The target was a nonstructural protein from Microviridae sp.

Target sequence: MKYVYSVFDKKAGVYCTPFVSHSDATATRDFRQAVNDPSTQVCKYASDFELFCLGAWDEDVGSLQPTASPVFVVNGMSLQEAS

Starting nanobody, numbered sequentially rather than by an antibody scheme: QVQLQESGGGLVQAGGSLRLSCAAAGRTSGINAIGWFRQAPGKEREFVGTMELLRGFRYYADSVKGRFIISRDNAKNTVYLQMNSLKPEDTAVYYCAARVLDEDGDKEERYWGQGTQVTVSS

Predicted structure:
Amino acid sequence: MKYVYSVFDKKAGVYCTPFVSHSDATATRDFRQAVNDPSTQVCKYASDFELFCLGAWDEDVGSLQPTASPVFVVNGMSLQEAS
Amino acid sequence: QVQLQESGGGLVQAGGSLRLSCAAAGRTSGINAIGWFRQAPGKEREFVGTMELLRGFRYYADSVKGRFIISRDNAKNTVYLQMNSLKPEDTAVYYCAARVLDEDGDKEERYWGQGTQVTVSS
Repeated sequence: MKYVYSVFDKKAGVYCTPFVSHSDATATRDFRQAVNDPSTQVCKYASDFELFCLGAWDEDVGSLQPTASPVFVVNGMSLQEAS
Repeated sequence: QVQLQESGGGLVQAGGSLRLSCAAAGRTSGINAIGWFRQAPGKEREFVGTMELLRGFRYYADSVKGRFIISRDNAKNTVYLQMNSLKPEDTAVYYCAARVLDEDGDKEERYWGQGTQVTVSS
């Protein structure tokens, strides 16, 4: 069982290309890495980016169960570490 | 690391109902999903339904939609399969299966119960 996530860009008003992860915790860990990577726009403008869960993915049966609407997980600024 | 025990199977007449239980023990904090599968004699094991435990989504095989309902008792680490409007073709051994994340959350393992017999007489 995995879950589908996307990062919402509040300035562009769009959801980035979605990705799968095992849980909110592992999706947040990946997002935290991007937020703290100086080569990314997510790092430069962390407060503009928010992590959302879009649904559940069951790879055993090929089932995608979308949420009624995207579910907020975390804002990028809250994950950014002081350098 | 996770042990699963099904219960609640038995003999029931067509049109009747049964509720199966799947009790989880051991490292239950890592369980992401609990699903139900069944196997009739001479057939392959087939998917019945699953509840994912992060948000409580449930989804079912077409053959049981509208008749079977998965629920959870949050206090008891127990998932139920409520089977209504039972038909002779629902006769099978029913298994629960858990998908469990490791401590790092990077790998998923699957655990199976021993099964419980459900027999639906016409």

All structures and outcomes described here were computed, and none was measured in an experiment.

## Mutant 1: D104Q+E108L

In the binder's CDR3, Asp104 only grazed target Thr26 and Arg29, while Glu108 hydrogen-bonded to the backbone of target Met1 and lay near the like-charged Glu59. Predicted affinity stayed about level, and the starting design was kept. Gln104 made no steady contact, and Leu108 packed against target Met1, Lys2 and His22. Binder Arg99 traded its salt bridge with target Asp58 for one with Glu59. Gains and losses may have cancelled.

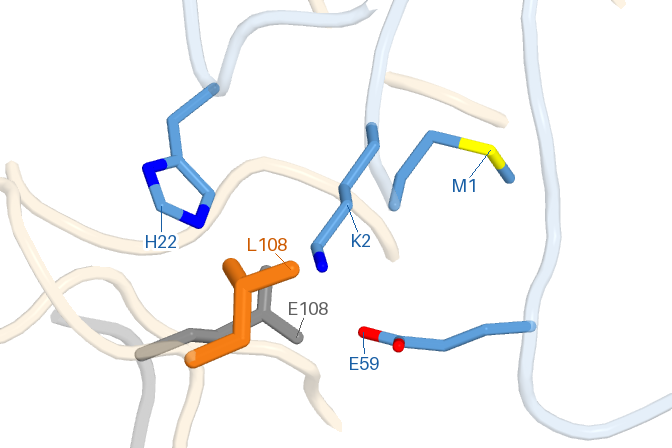
E108L beside target Met1, Lys2, His22 and Glu59, with the old side chain gray, the new one orange and target residues blue. Here and below, any dashes link polar atoms that lie close in one sampled model; the discussion ignores those that don't recur across predictions.

## Mutant 2: L101Y

Binder Leu101, in CDR3, rested against His22 in a target loop. Tyrosine left predicted binding essentially unchanged and was not carried forward. It packed on the same histidine, so the larger ring apparently added little here.

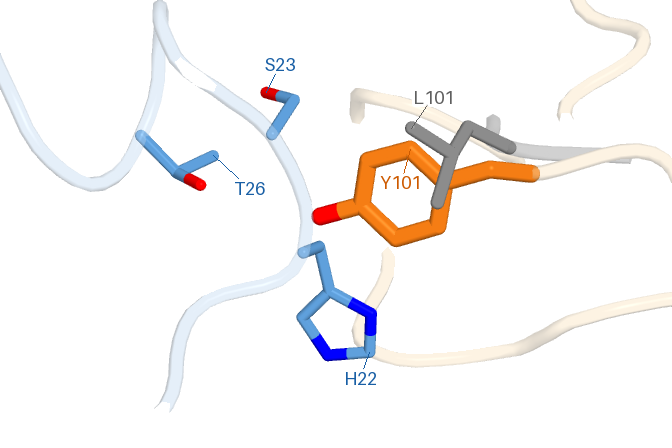
L101Y with target His22, Ser23 and Thr26.

## Mutant 3: R55G+Y59F

Both substitutions lay in CDR2. Binder Arg55 formed a salt bridge with target Asp24 and packed on Cys53 and Val71. Binder Tyr59 touched target Met1, Asp58, Ser63 and Gln65, and hydrogen-bonded to Asp58. The pair was predicted to weaken binding, and the complex could not be placed reliably. Losing the arginine side chain, losing the tyrosine hydroxyl or making the loop more flexible could each have contributed.

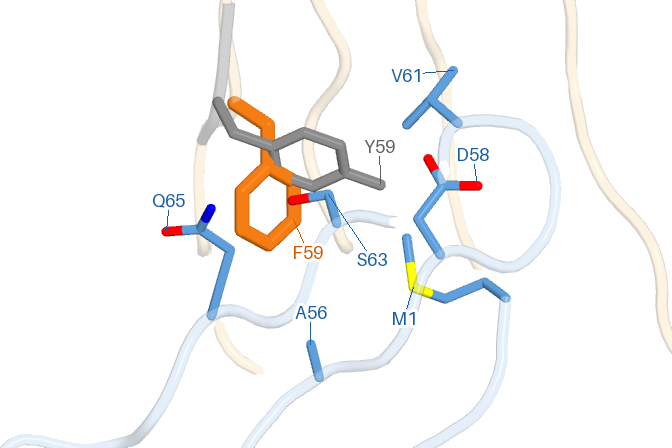
Y59F, laid onto the earlier design's pose, with target Met1, Asp58, Ser63 and Gln65.

## Mutant 4: Y59G+E108Q

This mutant removed the binder's Tyr59 side chain from its site by target Asp58 and neutralized binder Glu108, which bonded to the target's Met1 backbone. Predicted affinity fell, with no dependable pose. Loss of the broadly packed ring was a plausible cause, although the two substitutions were not separated.

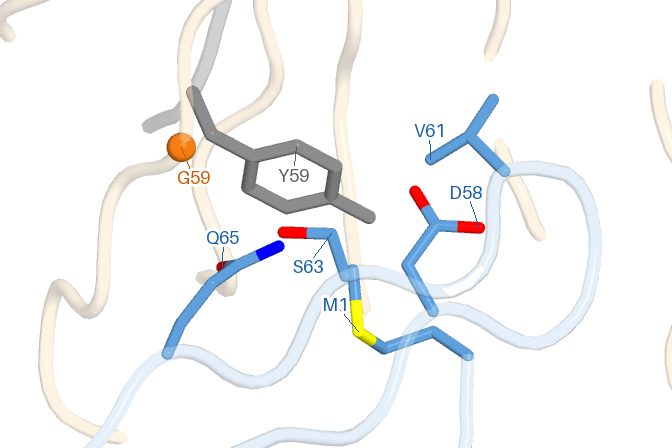
Y59G with target Met1, Asp58, Val61, Ser63 and Gln65.

## Mutant 5: R99Y

Binder Arg99, in CDR3, packed on target Met1 and formed salt bridges with Asp58 and Asp60. Tyrosine was predicted to weaken binding and left the binding mode uncertain. A neutral ring cannot form those salt bridges, which suggested that this acidic patch needed a positive partner.

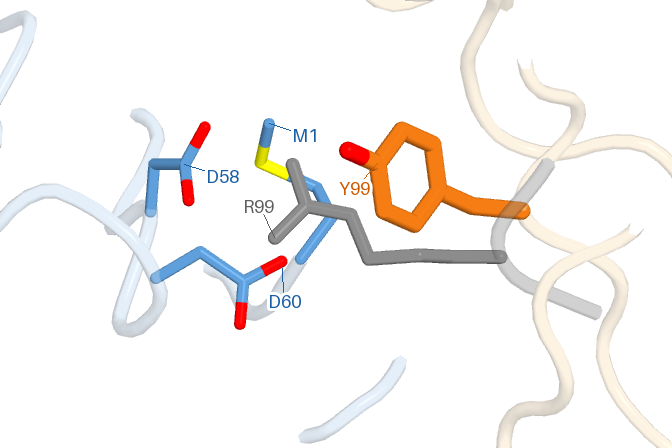
R99Y with target Met1, Asp58 and Asp60.

## Mutant 6: E52K+L101I

Binder Glu52, in CDR2, packed on target Met1 and Tyr3 and hydrogen-bonded to Tyr3, while binder Leu101 leaned on target His22. Predicted affinity dropped, and no convincing arrangement of the chains emerged. Lysine cannot accept a hydrogen bond from a tyrosine hydroxyl as glutamate can, but the branching of Ile101 might also have mattered.

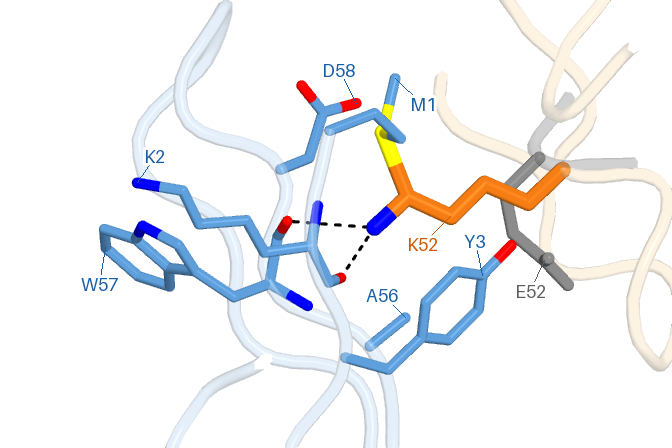
E52K with target Met1, Lys2, Tyr3, Ala56 and Asp58.

## Mutant 7: L54K

Binder Leu54, in CDR2, packed against Tyr3 on a target strand. Lysine was predicted to strengthen binding, and this mutant became the best design so far.

Lys54 itself only brushed Tyr3. Binder Phe57 gained packing on target Gly55, Ala56 and Gln65, while binder Ala33 and Tyr59 lost touch with target Met1. A shift of CDR2 or a general attraction toward target Asp24 might have helped, but the lysine's own contacts did not explain the gain.

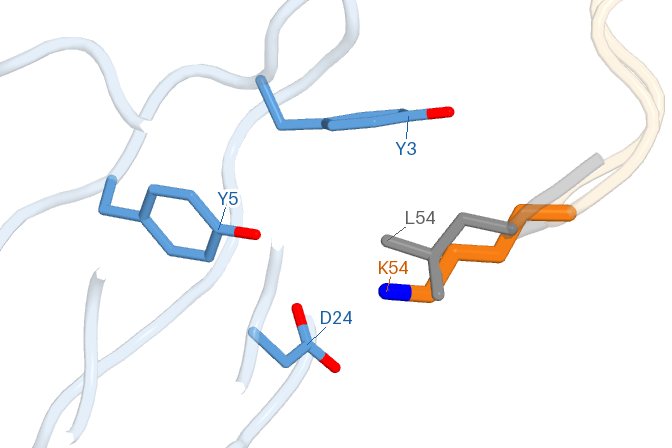
L54K with target Tyr3, Tyr5 and Asp24.

## Mutant 8: R99K

On the L54K background, binder Arg99 still touched target Met1 and bridged Asp58 and Asp60. Lysine made little difference to predicted affinity, so arginine stayed. Lys99 preserved both salt bridges and the Met1 packing. Set beside R99Y, this implied that positive charge mattered more than arginine's particular shape.

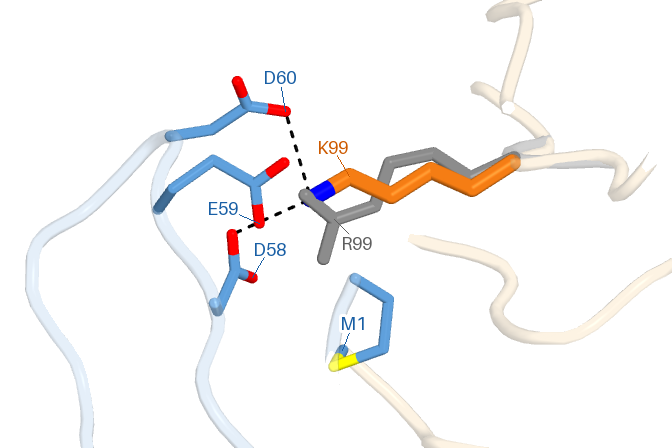
R99K with target Met1, Asp58, Glu59 and Asp60.

## Mutant 9: R55F

In the best design so far, binder Arg55 paired with target Asp24 and packed on Cys53. Predicted affinity rose with phenylalanine, and R55F was carried forward alongside L54K.

Phe55 packed on target Tyr3, Cys53 and Thr67, and binder Lys54 now packed on Tyr3 too, although binder Tyr59 lost its hydrogen bond to target Asp58. This fairly nonpolar patch on the target's strands probably suited a ring better than a charged group.

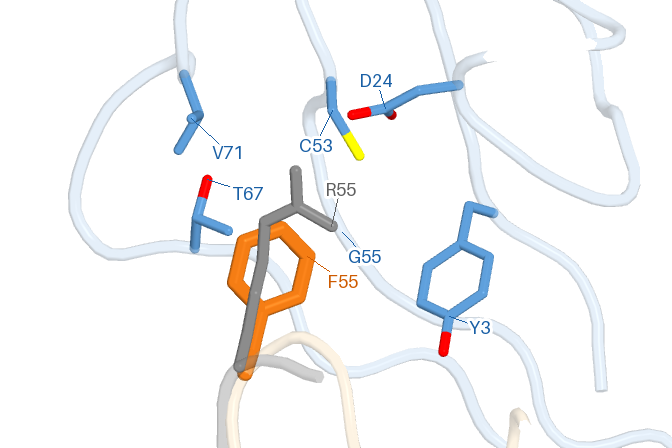
R55F with target Tyr3, Asp24, Cys53, Thr67 and Val71.

## Mutant 10: F55V

Valine replaced binder Phe55, which lay against target Tyr3, Cys53 and Thr67. Predicted affinity fell sharply, and the pose became unreliable. Being hydrophobic was apparently not enough: valine is short and branches close to the backbone, so it probably could not reach across the patch.

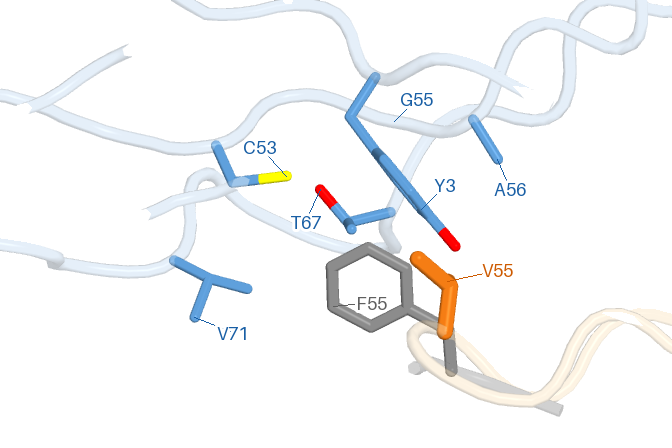
F55V with target Tyr3, Cys53, Thr67 and Val71.

## Mutant 11: K54T

With Phe55 beside it, binder Lys54 packed on target Tyr3 and Cys53 and formed a salt bridge with Asp24, the former partner of binder Arg55. Threonine was predicted to weaken binding greatly. Thr54 packed on Tyr3 and hydrogen-bonded to it, but reached neither Asp24 nor Cys53. The new hydrogen bond seemed a poor exchange for lysine's length and charge, perhaps especially with Arg55 gone.

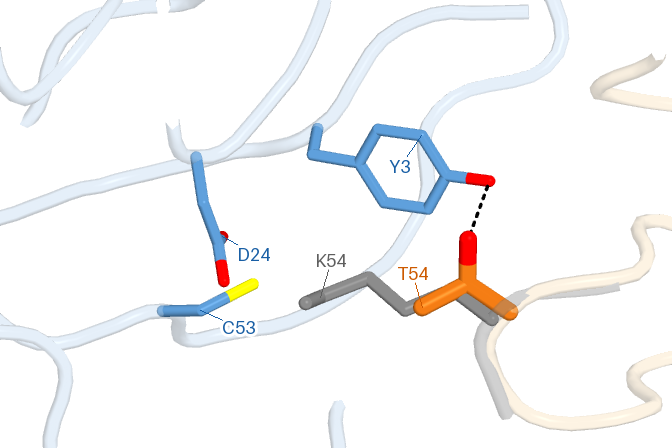
K54T with target Tyr3, Asp24 and Cys53.

## Mutant 12: A33R+F57I

Binder Ala33, in CDR1, touched target Met1, and binder Phe57, in CDR2, spread over target Ala56, Gln65, Pro66 and Thr67. Together the substitutions caused a large fall in predicted affinity.

Arg33 formed salt bridges with target Asp58 and Asp60, but binder Arg99 lost its contacts with Asp58 and Met1. Ile57 retained only target Gln65. Competition between the arginines and loss of the ring's packing were both plausible causes.

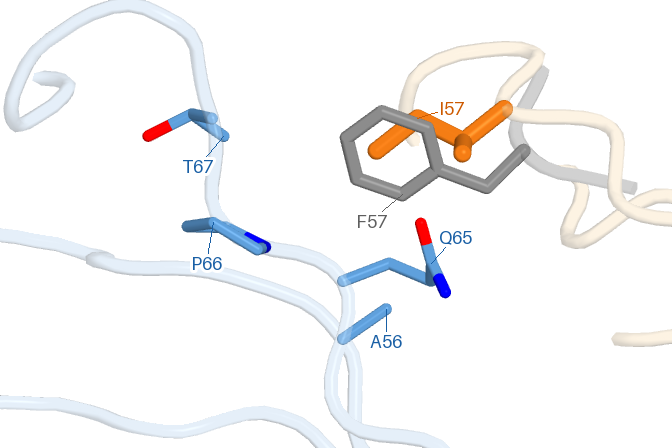
F57I with target Ala56, Gln65, Pro66 and Thr67.

## Mutant 13: L101E

Here binder Leu101, still packed on target His22, became glutamate. The substitution was predicted to weaken binding. Glu101 left His22 and made only glancing contact with target Ser23. The lost contact probably hurt, as might a negative charge brought toward an acidic target surface.

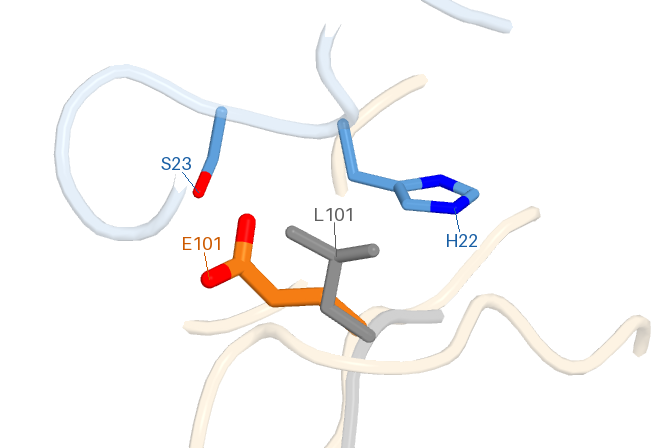
L101E with target His22 and Ser23.

## Mutant 14: L53T+F55L

In CDR2, binder Leu53 scarcely reached target Tyr3, whereas Phe55 packed on Tyr3, Cys53 and Thr67. Predicted affinity held roughly steady, and neither substitution was kept.

Thr53 had no lasting contact. Leu55 retained the ring's partners and added target Gly55, and binder Tyr59 regained its hydrogen bond to target Asp58. Leucine seemed to supply the reach that valine lacked.

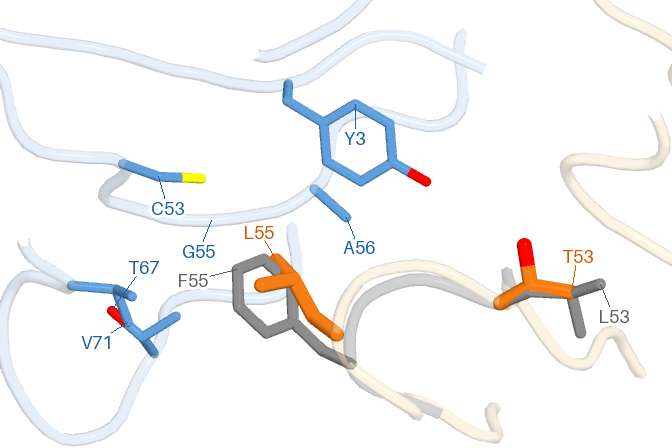
F55L and L53T with target Tyr3, Cys53, Gly55 and Thr67.

## Mutant 15: N32G+F55L

Binder Asn32, in CDR1, lightly touched target Met1, Tyr3 and His22. It became glycine, while leucine again replaced binder Phe55 on the patch by target Tyr3. No clear change in binding was predicted, and the best design so far stood.

Gly32 only grazed Tyr3, and Leu55 packed on target Tyr3, Gly55 and Thr67. Asparagine had probably contributed little, and leucine again looked an adequate substitute for the ring.

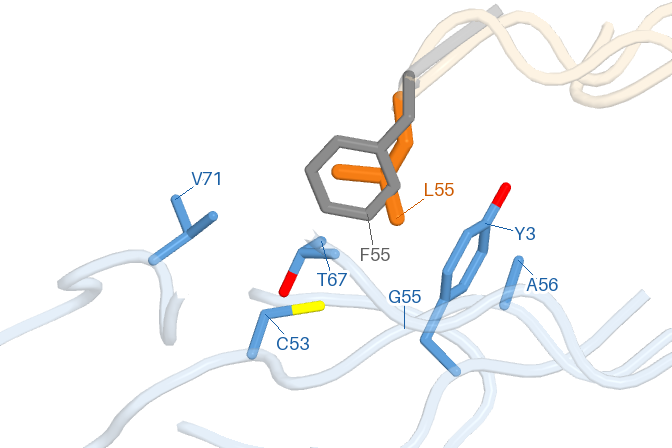
F55L with target Tyr3, Cys53, Gly55 and Thr67.

## Mutant 16: L101N

Asparagine took the place of binder Leu101 against target His22. Predicted affinity was about the same, so leucine remained. Asn101 hydrogen-bonded to the His22 backbone, and the backbone of binder Asp104 gained a hydrogen bond to target Arg29. These polar contacts apparently made up for the lost packing, which glutamate had not managed.

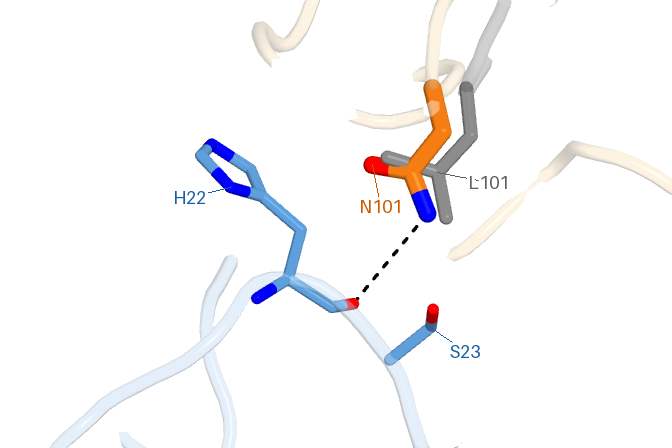
L101N with target His22 and Ser23.

## Mutant 17: N32Q+L101Y

This mutant lengthened binder Asn32, which skimmed target Met1, Tyr3 and His22, and enlarged binder Leu101, which packed on His22. The combination was predicted to strengthen binding substantially, and both substitutions were kept.

Gln32 packed on target Met1 and hydrogen-bonded to the His22 backbone, while Tyr101 packed on His22 and Thr26. Binder Glu103 gained a hydrogen bond to target Ser23, and binder Tyr59 recovered its bond to Asp58. Binder Asp106 lost its salt bridge with target Arg29, and binder Glu108 left Met1.

Glutamine's extra methylene probably turned glancing contacts into firm ones. L101Y alone had changed little, but on an earlier background, and N32Q was never tried alone, so the gain could be credited only to the pair.

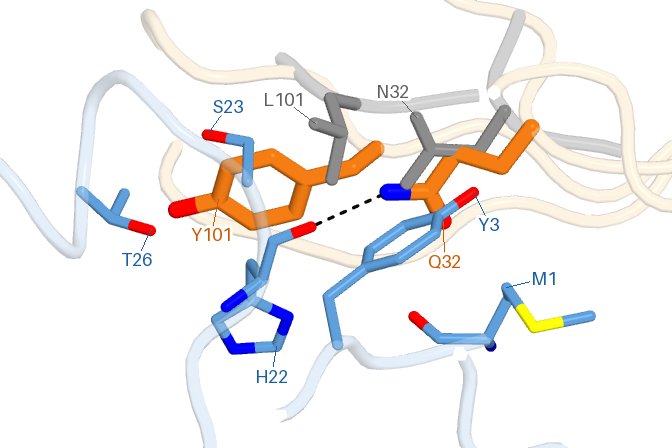
N32Q+L101Y with target Met1, Tyr3, His22, Ser23 and Thr26.

## What the predictions favored

The best design overall carried N32Q+L54K+R55F+L101Y. Its predicted affinity was far above that of the start, and its interface was modelled with confidence.

Final sequence: QVQLQESGGGLVQAGGSLRLSCAAAGRTSGIQAIGWFRQAPGKEREFVGTMELKFGFRYYADSVKGRFIISRDNAKNTVYLQMNSLKPEDTAVYYCAARVYDEDGDKEERYWGQGTQVTVSS

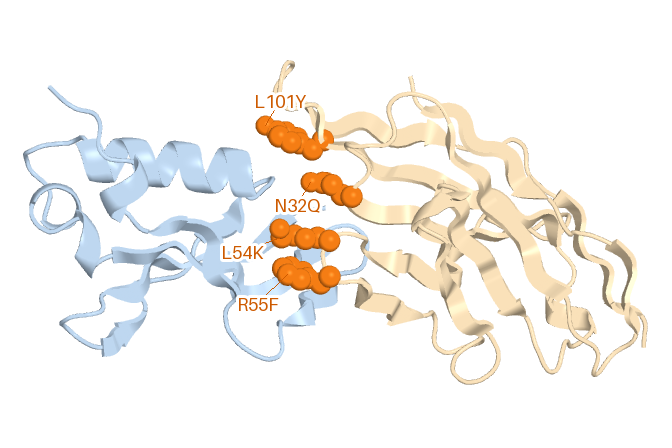
The whole final complex, with the target pale blue, the binder pale orange and the side chains that differ from the start as orange spheres.

In CDR2, the predictions favored a long, positive side chain at binder position 54 to meet target Asp24. Beside it, position 55 favored a sizeable hydrophobic residue, phenylalanine or probably leucine, over target Tyr3, Cys53 and Thr67. Binder Glu52 bonded to target Tyr3, Phe57 covered Ala56 and Gln65 through Thr67, and Tyr59 bonded to Asp58. These three binder residues looked worth keeping, though each was changed only alongside another substitution.

The target's Asp58 and Asp60 called for arginine or lysine at binder position 99, with binder Arg110 also meeting Asp60. Around target Met1 and His22, the favored pairing was binder Gln32 with Tyr101, although position 101 also tolerated other neutral residues that stayed in contact with His22.

The predictions argued against short side chains at binder positions 54 and 55, loss of the positive charge at 99 and an acidic residue at 101. With less certainty, they also disfavored reversing the charge at 52, removing the rings at 57 and 59, and crowding Arg99 with another arginine at 33.